Biochemist: The target is the YTH domain of human YTH domain-containing family protein 2: GRVFIIKSYSEDDIHRSIKYNIWCSTEHGNKRLDAAYRSMNGKGPVYLLFSVNGSGHFCGVAEMKSAVDYNTCAGVWSQDKWKGRFDVRWIFVKDVPNSQLRHIRLENNENKPVTNSRDTQEVPLEKAKQVLKII

The starting antibody Fv, numbered sequentially along each chain, is: VH: QVQLVQSGAEVKKPGASVKVSCKASGYDFTDSSIHWVRQAPGQGLEWIGYIGGLYGRAYYNQKFKNRVTMTRDTSTSTAYMELSRLRSEDTAVYYCARLVKVHPLGEKDDDIWGQGTTLTVSS VL: DIQMTQSPSSLSASVGDRVTITCKASQSTEGRGIDRLNWYQQKPGKAPKLLIYAASSLESGVPSRFSGSGSGTDFTLTISPVQAEDFATYYCQQMYGAYSTFGAGTKLELK

Structure prediction before any mutation:
Amino acid sequence: GRVFIIKSYSEDDIHRSIKYNIWCSTEHGNKRLDAAYRSMNGKGPVYLLFSVNGSGHFCGVAEMKSAVDYNTCAGVWSQDKWKGRFDVRWIFVKDVPNSQLRHIRLENNENKPVTNSRDTQEVPLEKAKQVLKII
Amino acid sequence: QVQLVQSGAEVKKPGASVKVSCKASGYDFTDSSIHWVRQAPGQGLEWIGYIGGLYGRAYYNQKFKNRVTMTRDTSTSTAYMELSRLRSEDTAVYYCARLVKVHPLGEKDDDIWGQGTTLTVSS
Amino acid sequence: DIQMTQSPSSLSASVGDRVTITCKASQSTEGRGIDRLNWYQQKPGKAPKLLIYAASSLESGVPSRFSGSGSGTDFTLTISPVQAEDFATYYCQQMYGAYSTFGAGTKLELK
């Protein structure tokens, strides 16, 4: 399968994702994840590794369970820029300090630590296995 | 129905510590963060920090980082803020609040403030 | 950390006037398409009362004479027409990321 880093602005967004099994990224992020989901064509999972910006921790793993629905806003008050959401299934919630993951570096991101990723950074498969073993 | 009820007024001497409580009711305590904000007499609002709902991790304004500790007890739905090494400048009203947040994944959190706790630090 | 510069520090107005209060952030308050900028009203001895959230959204129960505008770093609260109960202190607040900052406040006084 394919594995991506998801960055959230708050723990509250993560909690609501767990509660409702949905997520929404930026326009660019949604397009990237949608392409990845469709490319799998039902033949393997797309996993999402969540971290809250500024927390110094990763907080869990979910599977992307649908393509992006670009016609739906995620909240009750939509902004023109805030469109698209998709279904997820949370696999587990776990508080993992960046210090346990900082040694894993991403060749597709200038060999930077996985802990320095921007939202929707893809994690190469071999590195993803290392991250998931720790998480 | 949603309420934040704070502990009563405190009078302390310089160098002491104070611990203010904030009891939440009317919602699932772990669904939202609790923020702490203070206001010195005749002054503006000053954000101190917050404690997260899901993991209970605290995030502090750098100004207070070395003197403040935020904790919570989920079994009593109560958040706490402890401020140590008090100075006269810490005299203020201290509020806890569930601040408004627009969630891209759901409804907005309502803005709810406690009644305030007056702290007087005097020799 | 995002600094908030609020102006003016005080102003005088008569009932019926249109007033504007500005708030400038040292860096963008926008996250995932939402400007994370709120406006509060505070009267002496009371907790702050939310007026506007997400830069321009009116809180339930707040009169439509209050409006917010702006995006990114530059924001404005407008009160039109000013009513007798509007004489108070107003604060902007950013909530971008894990940290929050209030502006210094604007005291609106009866002329």

Structural biologist: Every structure and outcome here is computed, and none has been checked by experiment.

Biochemist: What happens with heavy Arg57→Thr + light Gly31→Val?

Structural biologist: Heavy Arg57, in CDR-H2, forms salt bridges with target Glu11 and Asp95 and hydrogen-bonds to His57. Light Gly31, in CDR-L1, grazes target Tyr9. The pair is expected to hurt, so the starting design stays. Neither new residue is placed reliably, though losing those salt bridges is a plausible cause.

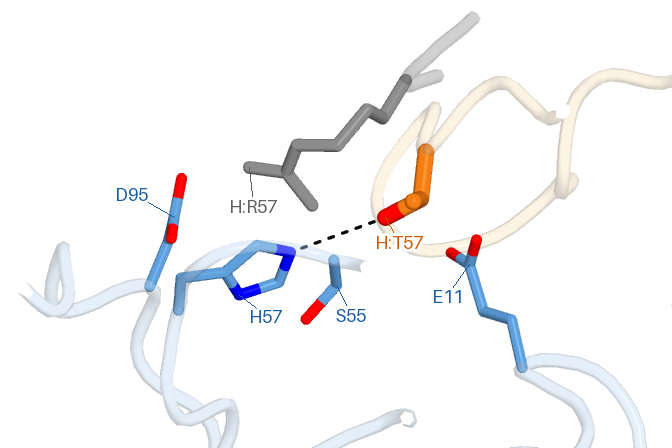
Heavy Arg57→Thr near target Glu11, His57 and Asp95, with the old side chain gray, the new orange and target residues blue. Here and below, any dashes link polar atoms that lie close in one sampled model; the text counts only contacts that most of the models share.

Biochemist: And heavy Ser32→His?

Structural biologist: This CDR-H1 serine only brushes target Asp12. The swap is expected to help and gives the current lead. Histidine makes equally little contact, so nothing local explains the gain.

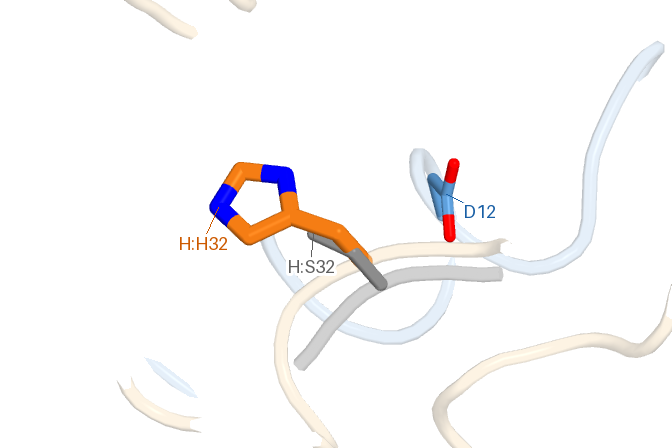
Heavy Ser32→His beside target Asp12.

Biochemist: What about heavy Gly53→Ser + light Gly31→Tyr?

Structural biologist: Heavy Gly53, in CDR-H2, skims target Glu11, Asp12 and His15, as light Gly31 does target Tyr9. These swaps are expected to help, and both carry forward. Serine hydrogen-bonds to target Asp12 and His15, while tyrosine rests against target Tyr9 and bonds to its backbone. Either or both may fill unused space.

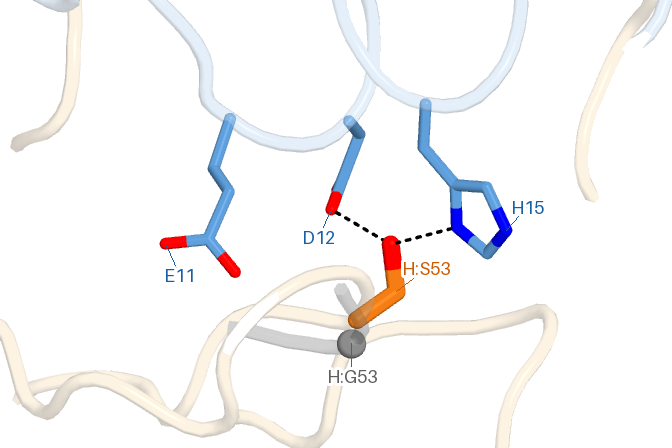
Heavy Gly53→Ser with target Glu11, Asp12 and His15.

Biochemist: How does light Ala98→Phe fare?

Structural biologist: This CDR-L3 alanine shares a backbone hydrogen bond with target Tyr9. Little change is expected, so the current lead stands. Phenylalanine loses that bond and only grazes target Tyr9 and Asn53; gains and losses elsewhere may balance out.

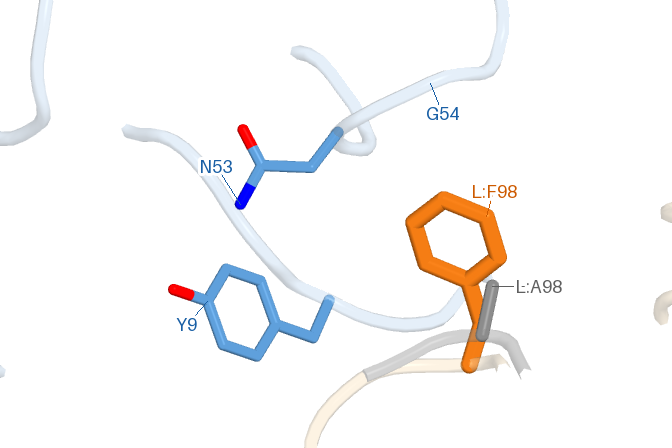
Light Ala98→Phe near target Tyr9 and Asn53.

Biochemist: And heavy Lys101→Gln + light Ala98→Phe?

Structural biologist: Heavy Lys101, in CDR-H3, hydrogen-bonds to target Ser10 and touches Asp12; light Ala98 has its backbone bond. The expected effect is about neutral, and neither is kept. Phenylalanine spreads across target Tyr9, Ser10 and Val52 through Gly54, but glutamine makes little contact, perhaps offsetting that.

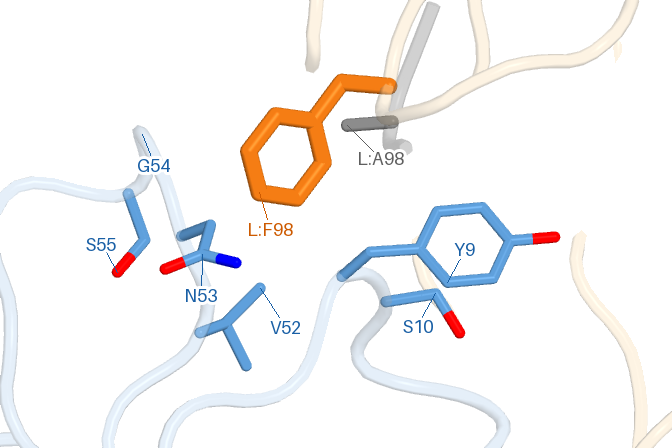
Light Ala98→Phe among target Tyr9, Ser10 and Val52 through Ser55.

Biochemist: What of heavy Tyr55→Phe + light Arg32→Asn + light Ala98→Phe?

Structural biologist: Heavy Tyr55, in CDR-H2, lies against target Glu11, Cys59, Val93 and Asp95, bonding to the Cys59 backbone. Light Arg32, in CDR-L1, pairs with target Asp13 and contacts Trp23 and Cys24. Light Ala98 still bonds to target Tyr9. Together the swaps are expected to help, making this the current lead.

Heavy Phe55 keeps most of its packing, light Asn32 meets target Thr26, and light Phe98 covers target Tyr9 and Ser10. Nonpolar packing may outweigh the lost polar bonds, but this variant cannot apportion credit.

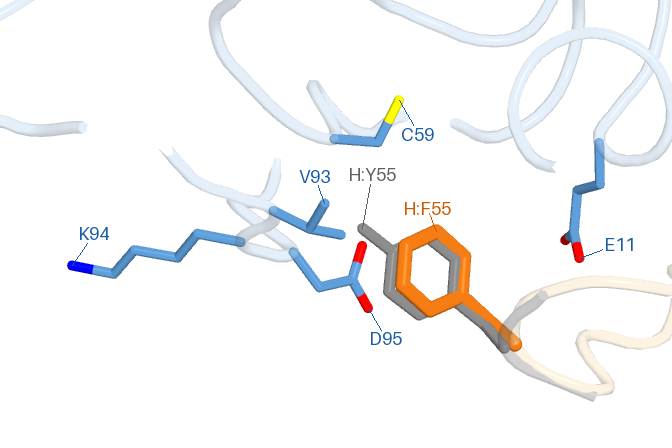
Heavy Tyr55→Phe with target Glu11, Cys59, Val93 and Asp95.

Biochemist: What does heavy Lys108→Tyr do?

Structural biologist: That CDR-H3 lysine has no stable target contact. Replacing it is expected to hurt, so it stays. Tyrosine finds no partner either; contacts lost elsewhere suggest an indirect effect.

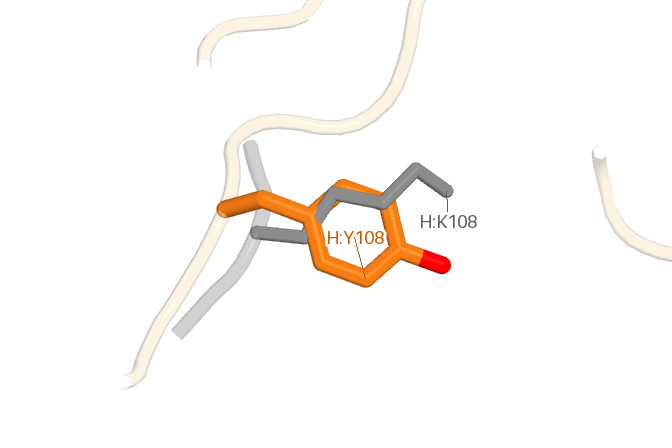
Heavy Lys108→Tyr, with the old binder overlaid on the new pose.

Biochemist: And heavy Phe55→Ser + light Phe98→Leu + light Tyr99→Leu?

Structural biologist: Heavy Phe55 touches target Glu11, Cys59 and Val93, light Phe98 covers target Tyr9 and Ser10, and light Tyr99 bonds to target Gly54's backbone. The combination is expected to hurt and is dropped. Serine bonds to target Glu11 but loses the packing, light Leu98 shifts toward target Val52, and light Leu99 has no lasting contact. Removing the rings probably sacrifices useful buried surface.

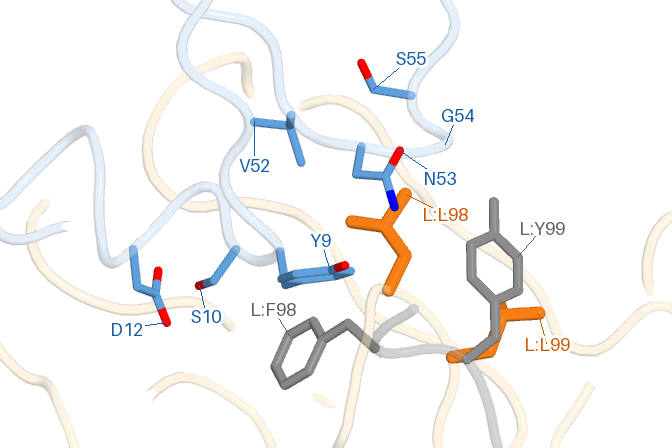
Light Phe98→Leu + light Tyr99→Leu near target Tyr9, Ser10, Val52 and Gly54.

Biochemist: How about heavy Asp31→Glu + heavy Ser33→Asn + heavy Leu54→Trp?

Structural biologist: In CDR-H1, heavy Asp31 pairs with target Lys19 and heavy Ser33 bonds to target Asp12. Heavy Leu54, in CDR-H2, lies along the target helix at Glu11, Ile14, His15 and Ile18. The swaps are expected to hurt, and none is kept. Glutamate retains the salt bridge, asparagine bonds to target Ser10 instead, and tryptophan loses target Ile14. Larger side chains may fit this helix poorly.

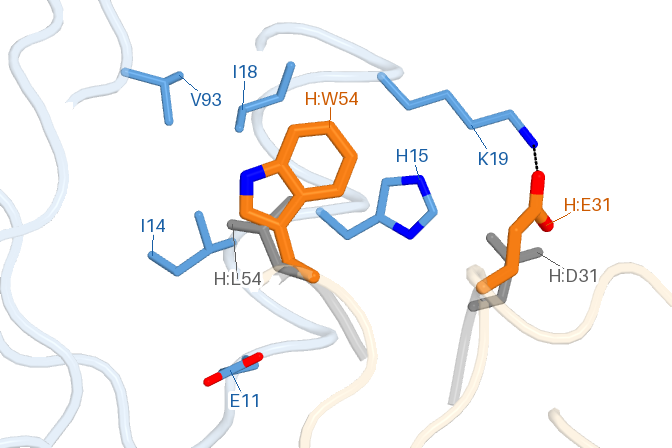
Heavy Leu54→Trp + heavy Asp31→Glu along target Ile14, His15, Ile18 and Lys19.

Biochemist: What comes of heavy Ser53→Arg + heavy Tyr59→Phe + light Tyr31→Lys?

Structural biologist: Heavy Ser53 hydrogen-bonds to target Glu11 and Asp12, heavy Tyr59 in the same loop bonds to target Glu11, and light Tyr31 touches target Tyr9 and Asn53. The current lead holds, because these swaps are expected to hurt. The pose shifts, with arginine pairing with target Asp12 but approaching positive Arg16. Phenylalanine scarcely reaches target Glu11, and lysine keeps only target Tyr9. Repulsion and lost hydrogen bonds could both contribute.

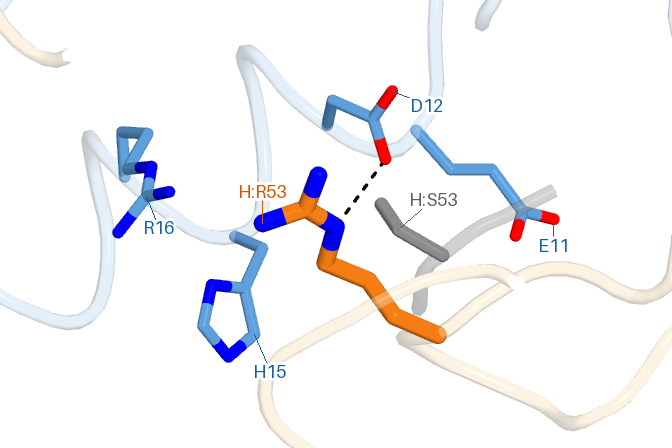
Heavy Ser53→Arg near target Asp12, His15 and Arg16.

Biochemist: And heavy Lys101→Gln + heavy His103→Ser?

Structural biologist: Both CDR-H3 residues contact target Asp13, and the lysine also sits near target Arg16. This pair is expected to help and joins the current lead. Glutamine touches target Tyr9 and bonds to Ser10, while serine bonds to target Asp13 and Arg16. Neutral polar groups may suit this patch of mixed charge, although glutamine brings no net gain in its earlier pairing.

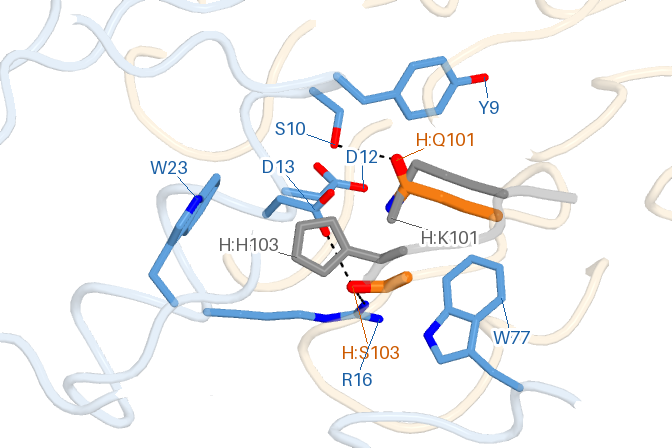
Heavy Lys101→Gln + heavy His103→Ser with target Tyr9, Ser10, Asp13 and Arg16.

Biochemist: What about heavy Asp31→His + light Tyr31→Phe + light Gly97→Trp?

Structural biologist: Heavy Asp31 pairs with target Lys19, light Tyr31 hydrogen-bonds to target Asn53, and light Gly97, in CDR-L3, brushes target Tyr9. Expected to hurt, the trio is set aside. Histidine touches target His15 and both new light-chain rings meet target Asn53, which probably cannot repay the lost salt bridge and hydrogen bond.

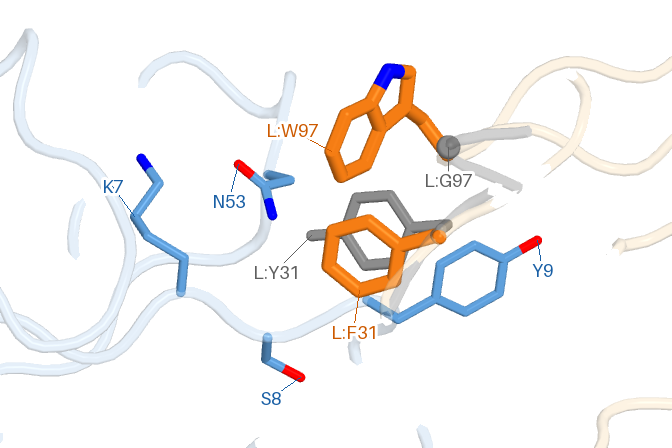
Light Tyr31→Phe + light Gly97→Trp beside target Tyr9 and Asn53.

Biochemist: How does heavy Phe55→Ile + light Arg36→Leu compare?

Structural biologist: Heavy Phe55 rests on target Cys59, Val93 and Asp95, and light Arg36, in CDR-L1, on target Tyr9. The change is expected to hurt and is not adopted. Leucine still reaches target Tyr9, but isoleucine retains only target Asp95, suggesting that a ring spans that patch better.

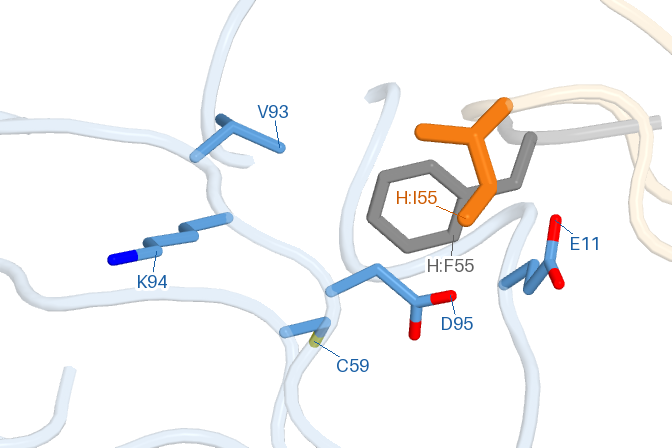
Heavy Phe55→Ile near target Cys59, Val93 and Asp95.

Biochemist: And light Phe98→Ala?

Structural biologist: The ring covers target Tyr9 and Ser10. Removing it is expected to hurt, so it remains. Alanine makes no consistent contact. The ring's packing apparently matters here, though its neutral first appearance suggests that its value depends on the surrounding residues.

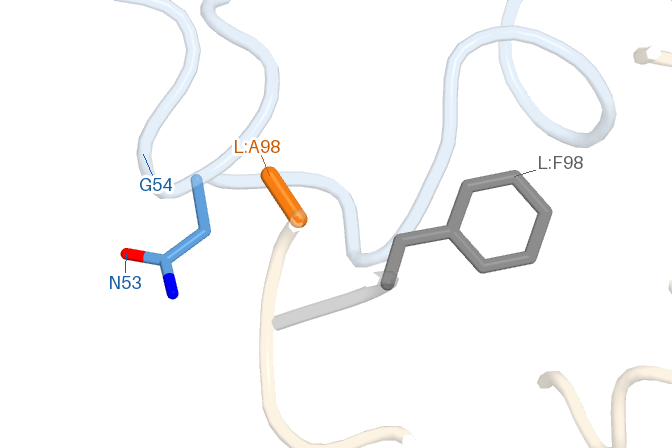
Light Phe98→Ala near target Asn53 and Gly54, with the old binder overlaid on the new pose.

Biochemist: What happens with light Arg36→Trp?

Structural biologist: The arginine leans on target Tyr9. This swap is expected to hurt and is left out. Tryptophan keeps that contact and adds target Trp82, but heavy-chain hydrogen bonds to target Glu11, Asp12 and His15 disappear, perhaps because its bulk unsettles the fit.

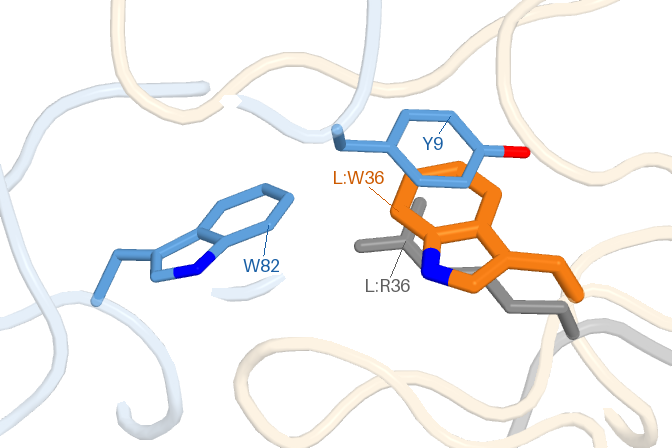
Light Arg36→Trp with target Tyr9 and Trp82.

Biochemist: Which design is best overall?

Structural biologist: The current lead, predicted to be far better than the start. It carries heavy Ser32→His + Gly53→Ser + Tyr55→Phe + Lys101→Gln + His103→Ser and light Gly31→Tyr + Arg32→Asn + Ala98→Phe: VH: QVQLVQSGAEVKKPGASVKVSCKASGYDFTDHSIHWVRQAPGQGLEWIGYIGSLFGRAYYNQKFKNRVTMTRDTSTSTAYMELSRLRSEDTAVYYCARLVQVSPLGEKDDDIWGQGTTLTVSS VL: DIQMTQSPSSLSASVGDRVTITCKASQSTEYNGIDRLNWYQQKPGKAPKLLIYAASSLESGVPSRFSGSGSGTDFTLTISPVQAEDFATYYCQQMYGFYSTFGAGTKLELK

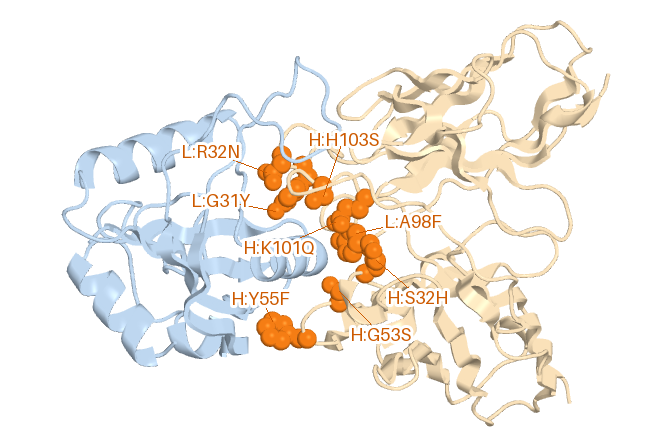
The final complex, with the target pale blue, the binder pale orange and changed side chains as orange spheres.

Biochemist: So what does this target want from a binder?

Structural biologist: Along the target helix, the predictions favor small hydrogen-bonding serines at heavy 33, 53 and 103, leucine at heavy 54, and neutral glutamine nearby at heavy 101. They favor matched charges too: heavy Asp31 facing target Lys19, and heavy Arg57 facing target Glu11 and Asp95. Aromatic rings suit heavy 55, against target Cys59 and Val93, and light 31 and 98, around target Tyr9. Heavy Pro104 and Leu105, never varied, supply nonpolar packing at target Trp77 and Trp23 respectively.

The predictions discourage crowding the helix, placing positive charge near target Arg16, stripping those rings, or adding aromatic bulk at light 36 or heavy 108. Most of these preferences come from combined swaps, so individual contributions remain uncertain.